Researcher: A tryptophan on a loop marks this site on the target, a murein hydrolase activator EnvC family protein from an unclassified Frigoribacterium, possibly just one domain of it. The binder is a 79-residue minibinder.

Target: MWAWPVASPHPVVRPFVGPPNPWSPGHRGIDVGTTEGSVVTAPDDGVVHFAGVVVDRPVLSIAHSGGVLSSFEPVVADVSKGDVVTRGQTVGVLVPGHCSDRPCLHVGARIDGEYVSPLLFLGGMEPSVLLPTRPR

Starting binder: LEDALKIYYKIFSDLKSRFERRGGSVSQLSPSSNDRIERFYAMLDRVDSLQSQGDDKGVLRVLAAMRELLREARRELRQ

How do they meet?

Modeller: The binder's first helix lies against that tryptophan, target W23. Its second helix supplies most contacts, running from target F50 past V54 and Y115 to R28. The structures, and whether binding rises or falls, are computed predictions that no measurement has confirmed.

Researcher: Each trial mutates the reference, the best binder so far. Suppose I say L5F+D45Y would impair recognition of the target. True?

Modeller: True, predicted recognition suffers. On the second helix, Y45 gives up aspartate's hydrogen bond to target Y115 for bonds to H27, D31, H98 and H106. On the first, F5 keeps target W23 but loses P25. Either mutation could be responsible, and the added bonds bring no net benefit.

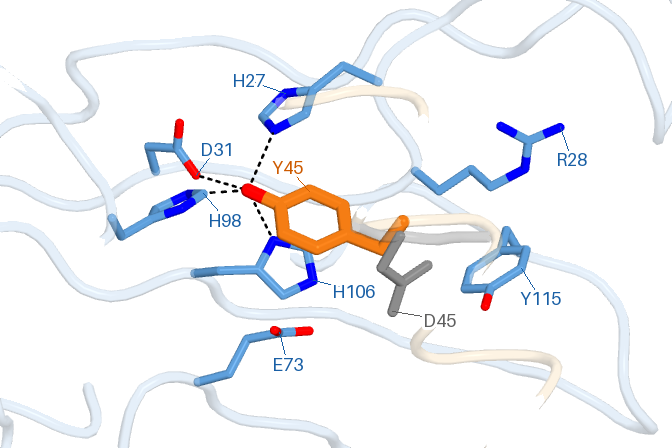
D45Y with target H27, D31, H98, H106 and Y115; close-ups show the old side chain gray, the new orange and target residues blue. Dashes in these pictures mark polar contacts in a single prediction; the discussion ignores those that don't recur across predictions.

Researcher: How would M43I+D48N change engagement with the target?

Modeller: It weakens predicted engagement. I43 touches target V54 and V55 just as methionine does. Neutral N48 still hydrogen-bonds to target R28 but loses aspartate's salt bridge and the H27 contact. That loosened hold on the loop may be the cost, though neither mutation is tested alone.

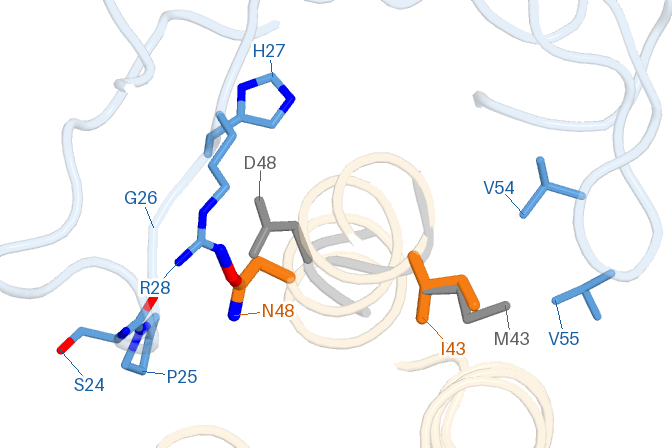
D48N and M43I with target G26, H27, R28, V54 and V55.

Researcher: I need a binder at least as good as the reference. Does S33A+A42F clear that bar?

Modeller: Yes, it is predicted to surpass it and becomes the reference. Position 33 makes no lasting contact. Alanine 42 reaches only target V54 and V59, whereas phenylalanine extends to F50, S61 and S71, plausibly filling spare room over these strands. Binder E38 also moves its hydrogen bond from target H49 to S61.

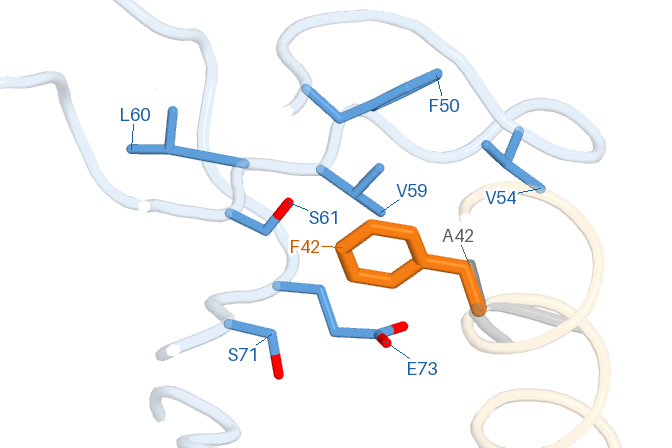
A42F with target F50, V54, V59, S61 and S71.

Researcher: Is it correct that L1M+D45E outperforms the reference?

Modeller: Correct, as modelled, and both mutations carry forward. M1, at the binder's tip, has no stable contact. The longer E45 keeps the hydrogen bond to target Y115 and adds one to H106. That may explain the gain, although it still lies near the like-charged target E73.

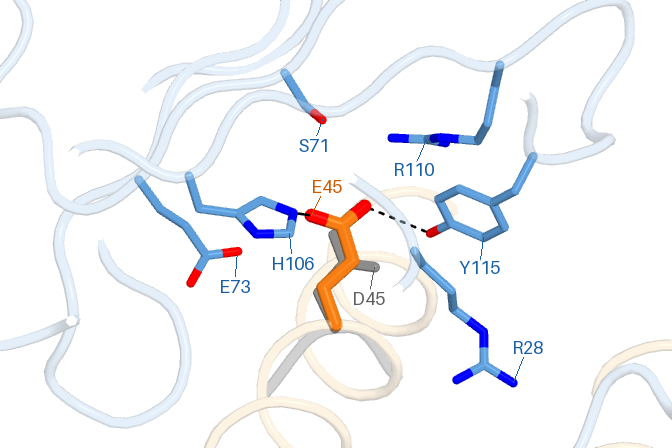
D45E with target E73, H106 and Y115.

Researcher: Briefly, how does Y9N+F42Y+E45K fare against the reference?

Modeller: Worse, by prediction. N9 retains target P22 and W23. K45 forms a salt bridge with target E73, an attractive pairing, but loses the Y115 hydrogen bond. Y42 bonds to target S61 while binder E38 stops doing so, and it loses contact with target L60 and S71. The hydroxyl may fit poorly, but any of these mutations could contribute.

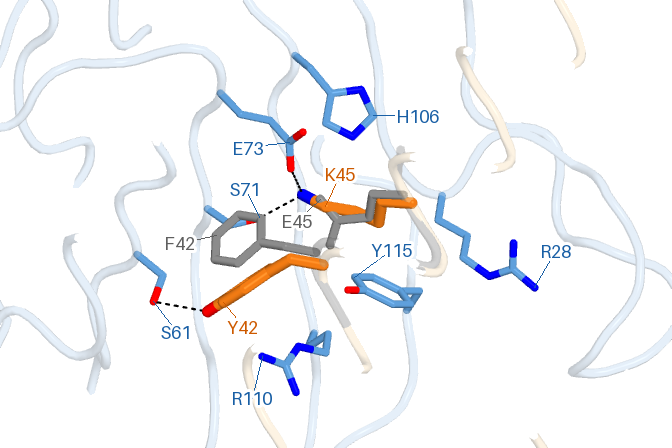
F42Y and E45K with target S61, S71, E73 and Y115.

Researcher: S52Y+E76Y would impair recognition. True?

Modeller: Not true; predicted recognition holds steady, and the reference stays. Y52 rests against target R14, which serine only grazes, while position 76 on the third helix makes no lasting contact. Aromatic rings often sit well against arginine, but no gain shows here.

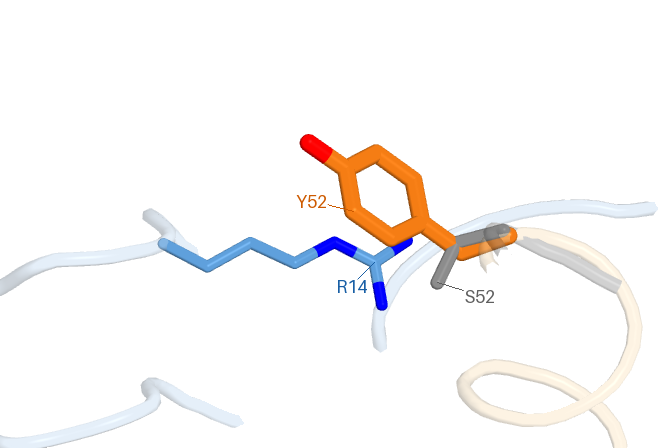
S52Y with target R14.

Researcher: What would G23A+R46F+S52Y do to engagement?

Modeller: It strengthens predicted engagement, giving a new reference. Arginine 46 bonds to the backbone of target V54 and V55 and pairs with E73, but sits near the positive R57. Phenylalanine lies against all of these and V59, so nonpolar contact and relief of repulsion may outweigh the lost bonds. Y52 again meets target R14. Binder A23 has no stable contact but could steady the first helix, so credit remains uncertain.

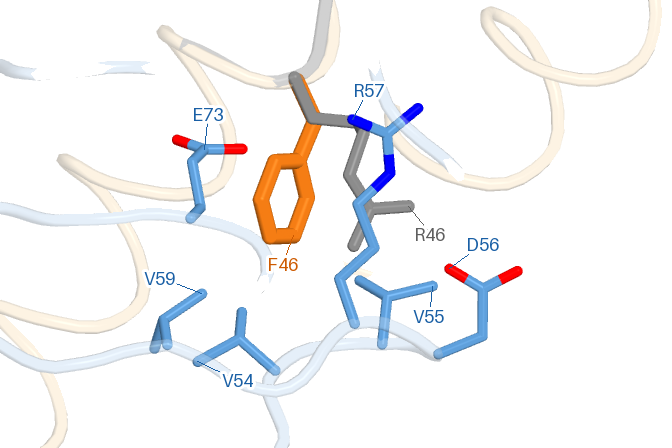
R46F with target V54, V55, R57, V59 and E73.

Researcher: Is K10N+F46L at least as good as the reference?

Modeller: Yes, a predicted match, so it is not adopted. L46 keeps target V54, V55 and R57 but no longer reaches V59 or E73. N10 only brushes target W23, where lysine makes fuller contact. Neither the ring at 46 nor that lysine appears essential.

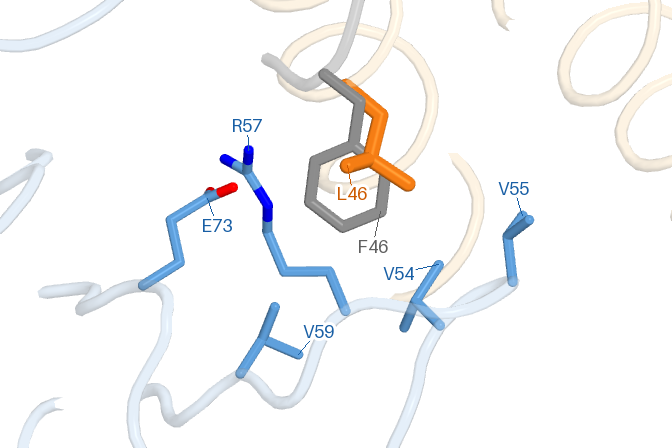
F46L with target V54, V55, R57, V59 and E73.

Researcher: Would I be correct that L5Q+E45M+L50F beats the reference?

Modeller: Incorrect; predicted performance is on par. M45 trades glutamate's hydrogen bonds for nonpolar contact with target R28, H106 and Y115, and removes the charge beside E73, changes that may offset each other. Q5 adds a bond to the target W23 backbone. Binder position 50 merely skims target R57 either way.

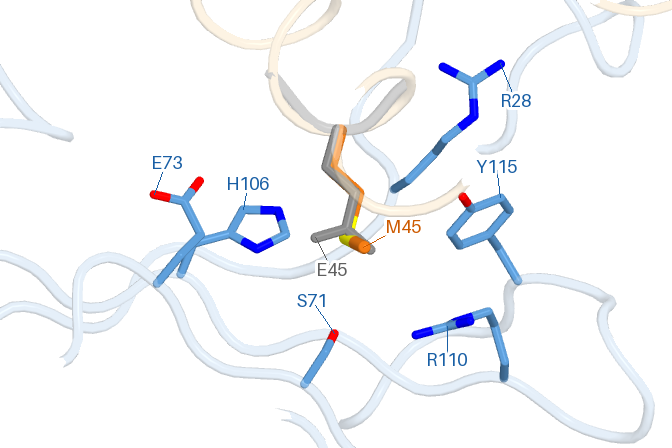
E45M with target R28, E73, H106 and Y115.

Researcher: How does E38M+S49K+Y52H compare?

Modeller: About equally, in the prediction. M38 stays against target H49 and F50 but loses the S61 hydrogen bond and R110 salt bridge. Binder K49 reaches target H98 and the G97 backbone, though near the positive R57, and H52 hydrogen-bonds to target R14. These gains could mask a loss at 38.

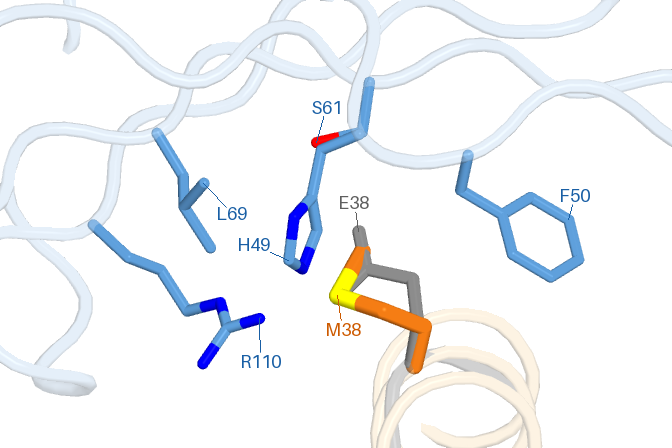
E38M with target H49, F50, S61 and R110.

Researcher: K10N+F46Q would impair recognition. True?

Modeller: Not true; recognition is expected to stay level. N10 again hardly meets target W23. Q46 sheds most of the ring's contacts but keeps target R57 and bonds to the V54 backbone. Position 46 apparently accepts a neutral polar side chain too.

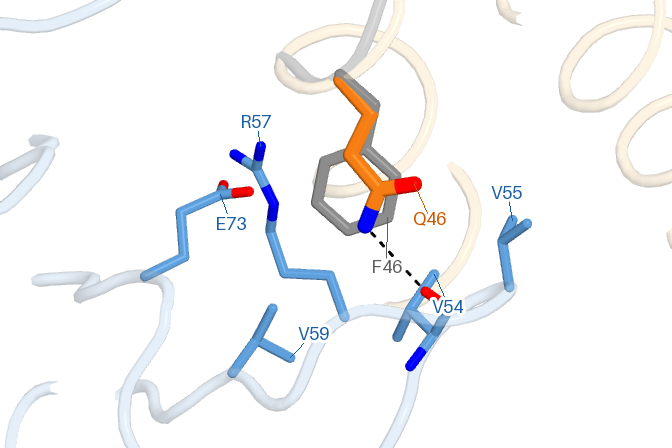
F46Q with target V54, V55, R57, V59 and E73.

Researcher: How would E2Q+F42L+A65M alter engagement?

Modeller: It leaves modelled engagement unchanged. L42 covers target F50, V54 and V59 but loses S61 and S71. Q2 settles against target P25, and M65, on the third helix, against V55; the old residues make only glancing contact. Leucine may be greasy and large enough at 42, or the other mutations may compensate.

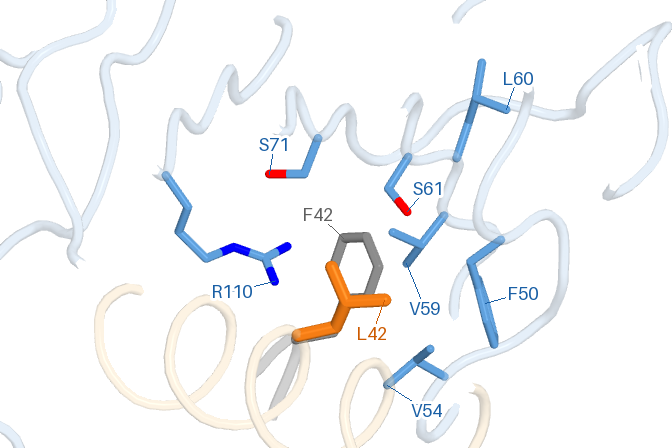
F42L with target F50, V54, V59, S61 and S71.

Researcher: Does E38N+F42Y+Y52D meet my bar of matching the reference?

Modeller: No, it is predicted to fall short. N38 hydrogen-bonds to target H49 and R110 but loses the salt bridge and F50 contact. Y42 again takes over the bond to target S61 and loses S71. D52 gains a salt bridge with target R14. Both variants carrying Y42 do worse, which makes it a suspect, though it never appears alone.

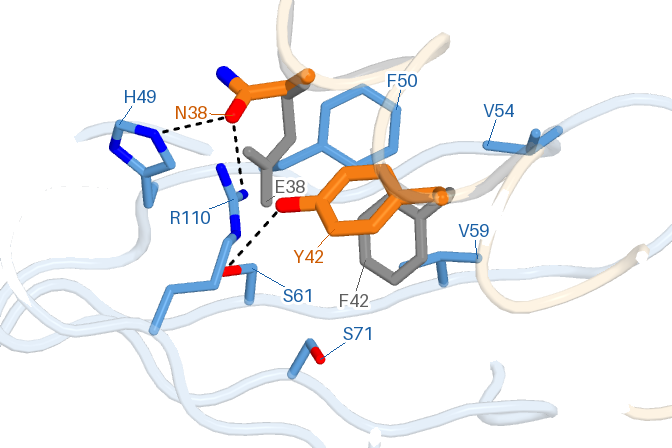
F42Y and E38N with target H49, F50, S61, S71 and R110.

Researcher: Is it correct that E45M+F46N outperforms the reference?

Modeller: Incorrect; they are computed to be on par. M45 leans on target H106 and Y115 without hydrogen bonds, and N46 replaces the ring's contacts with a bond to target R57. This suggests that shedding arginine may matter more at 46 than gaining phenylalanine.

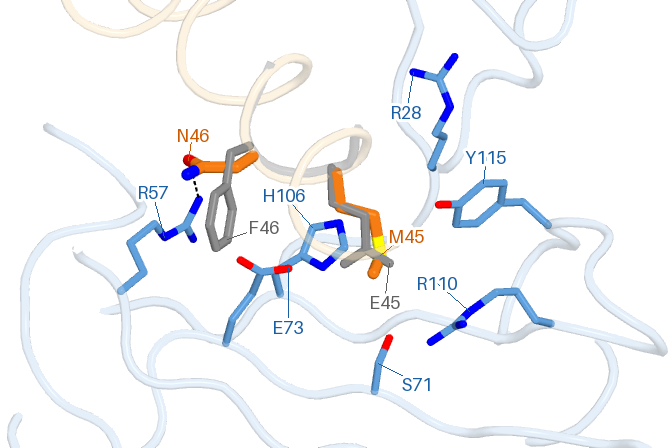
E45M and F46N with target R57, H106 and Y115.

Researcher: How does F46L+S49Q fare?

Modeller: About as well as the reference, by prediction. L46 keeps only target V55 and R57. Where serine 49 scarcely touches the target, glutamine hydrogen-bonds to its R14 and H98. Meanwhile binder E45 loses its bond to target H106, so gains and losses may cancel.

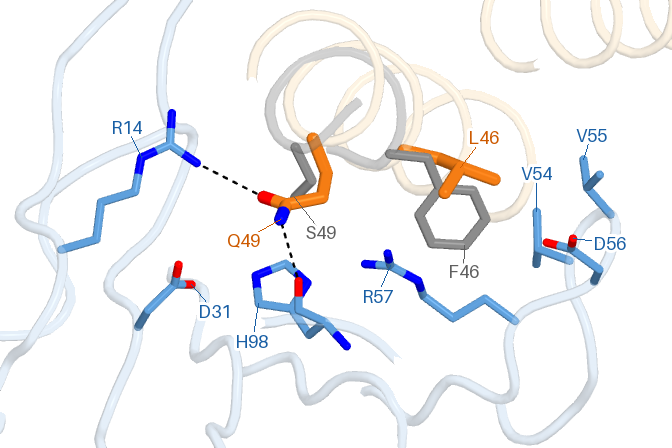
F46L and S49Q with target R14, V55, R57 and H98.

Researcher: F46L+S49L would impair recognition. True?

Modeller: Not true; predicted recognition is steady. L46 retains only target V55, and L49 rests on target H98 without hydrogen bonding. With the same partner mutation, leucine and glutamine at 49 both match the reference, so glutamine's bonds appear to add little.

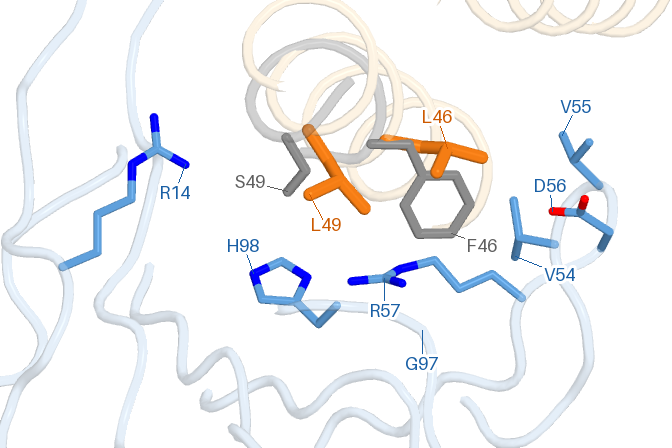
F46L and S49L with target V55 and H98.

Researcher: How would L44F+D48Y affect engagement?

Modeller: Predicted engagement is unchanged. F44 keeps target R28 and adds W23. Y48 loses the R28 salt bridge but spreads over target W23, S24 and P25, bonding to the W23 backbone. Broader aromatic contact may repay the lost charge pairing, which the smaller asparagine cannot offer.

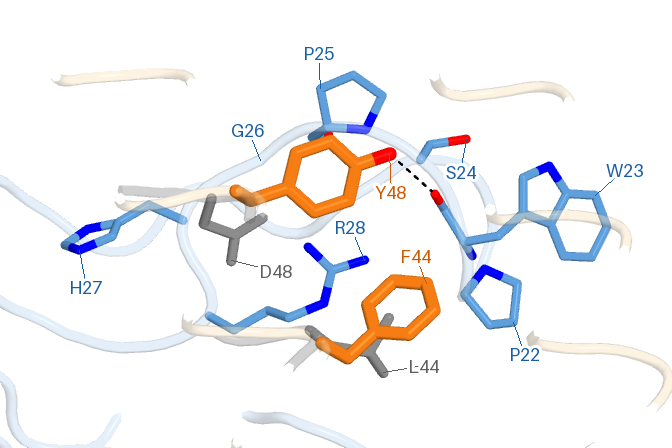
D48Y and L44F with target W23, S24, P25 and R28.

Researcher: Does E20I+N34S+S49N at least equal the reference?

Modeller: Yes, it is predicted to exceed it and takes its place. I20 has no lasting contact, and S34, like asparagine, just grazes target H49 and K81. N49 lies against target H98 and bonds to its backbone. Glutamine makes that bond too without a net gain, so this contact alone does not explain the result.

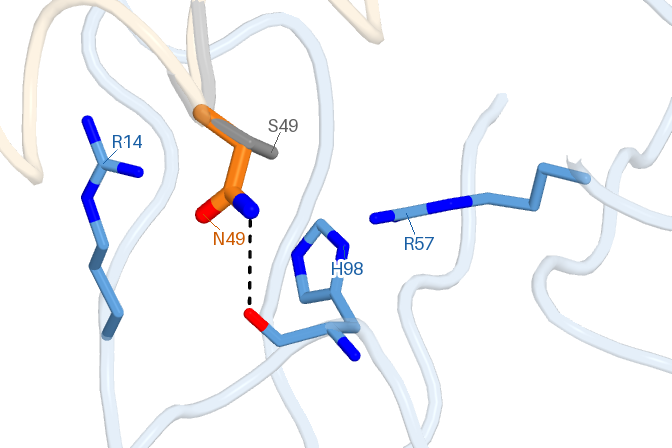
S49N with target R14, R57 and H98.

Researcher: Is it correct that L5I+E38L outperforms this reference?

Modeller: Incorrect; it is predicted to underperform and is dropped. I5 makes fuller contact with target W23. L38 keeps target H49 and F50 but loses the S61 bond and R110 salt bridge, while binder D35 loses target F50 and K81. Those losses are a plausible cause, though the variant with methionine at 38 holds level.

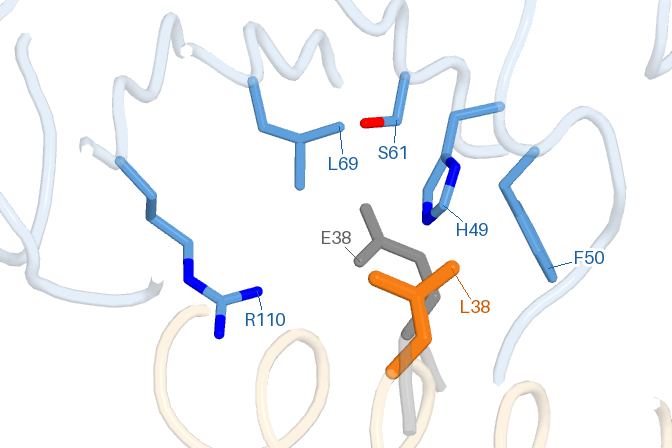
E38L with target H49, F50, S61 and R110.

Researcher: Which design is best overall?

Modeller: The one carrying L1M+E20I+G23A+S33A+N34S+A42F+D45E+R46F+S49N+S52Y. It is predicted to bind far better than the start, with a confidently modelled interface.

Final binder: MEDALKIYYKIFSDLKSRFIRRAGSVSQLSPSASDRIERFYFMLEFVDNLQYQGDDKGVLRVLAAMRELLREARRELRQ

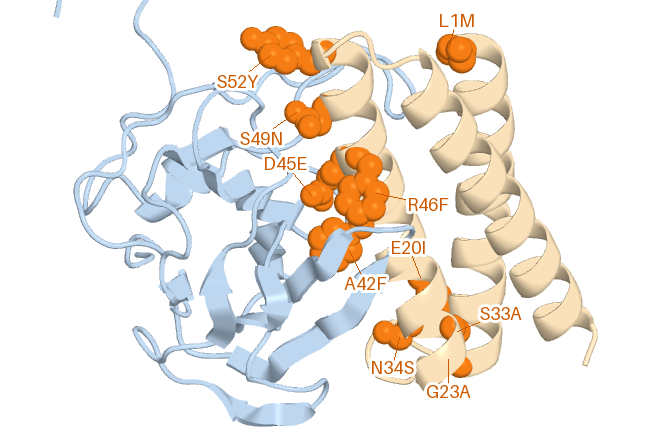
The final complex, target pale blue and binder pale orange, with side chains that differ from the start as orange spheres.

Researcher: What does this target want from a binder?

Modeller: The predictions favor a second helix that combines nonpolar contact with polar anchors, while binder E2, K6, Y9 and K10 flank target W23. Because the mutations come in groups, each preference is an inference.

Position 42 favors a sizeable hydrophobic side chain over target V54 and V59: phenylalanine, or perhaps leucine. Position 45 suits glutamate beside target H106 and Y115, with methionine tolerated. Position 46, near target R57, accepts varied uncharged residues. Binder E38 and D48 pair with target R110 and R28 and are worth keeping, although methionine at 38 and tyrosine at 48 hold level alongside other mutations. Binder N49 and Y52 meet target H98 and R14 but seem less exacting.

The predictions caution against tyrosine at 42, tyrosine or lysine at 45, asparagine or leucine at 38, and asparagine at 48, all found only in weaker variants. An extra hydrogen bond or salt bridge does not by itself promise better predicted binding.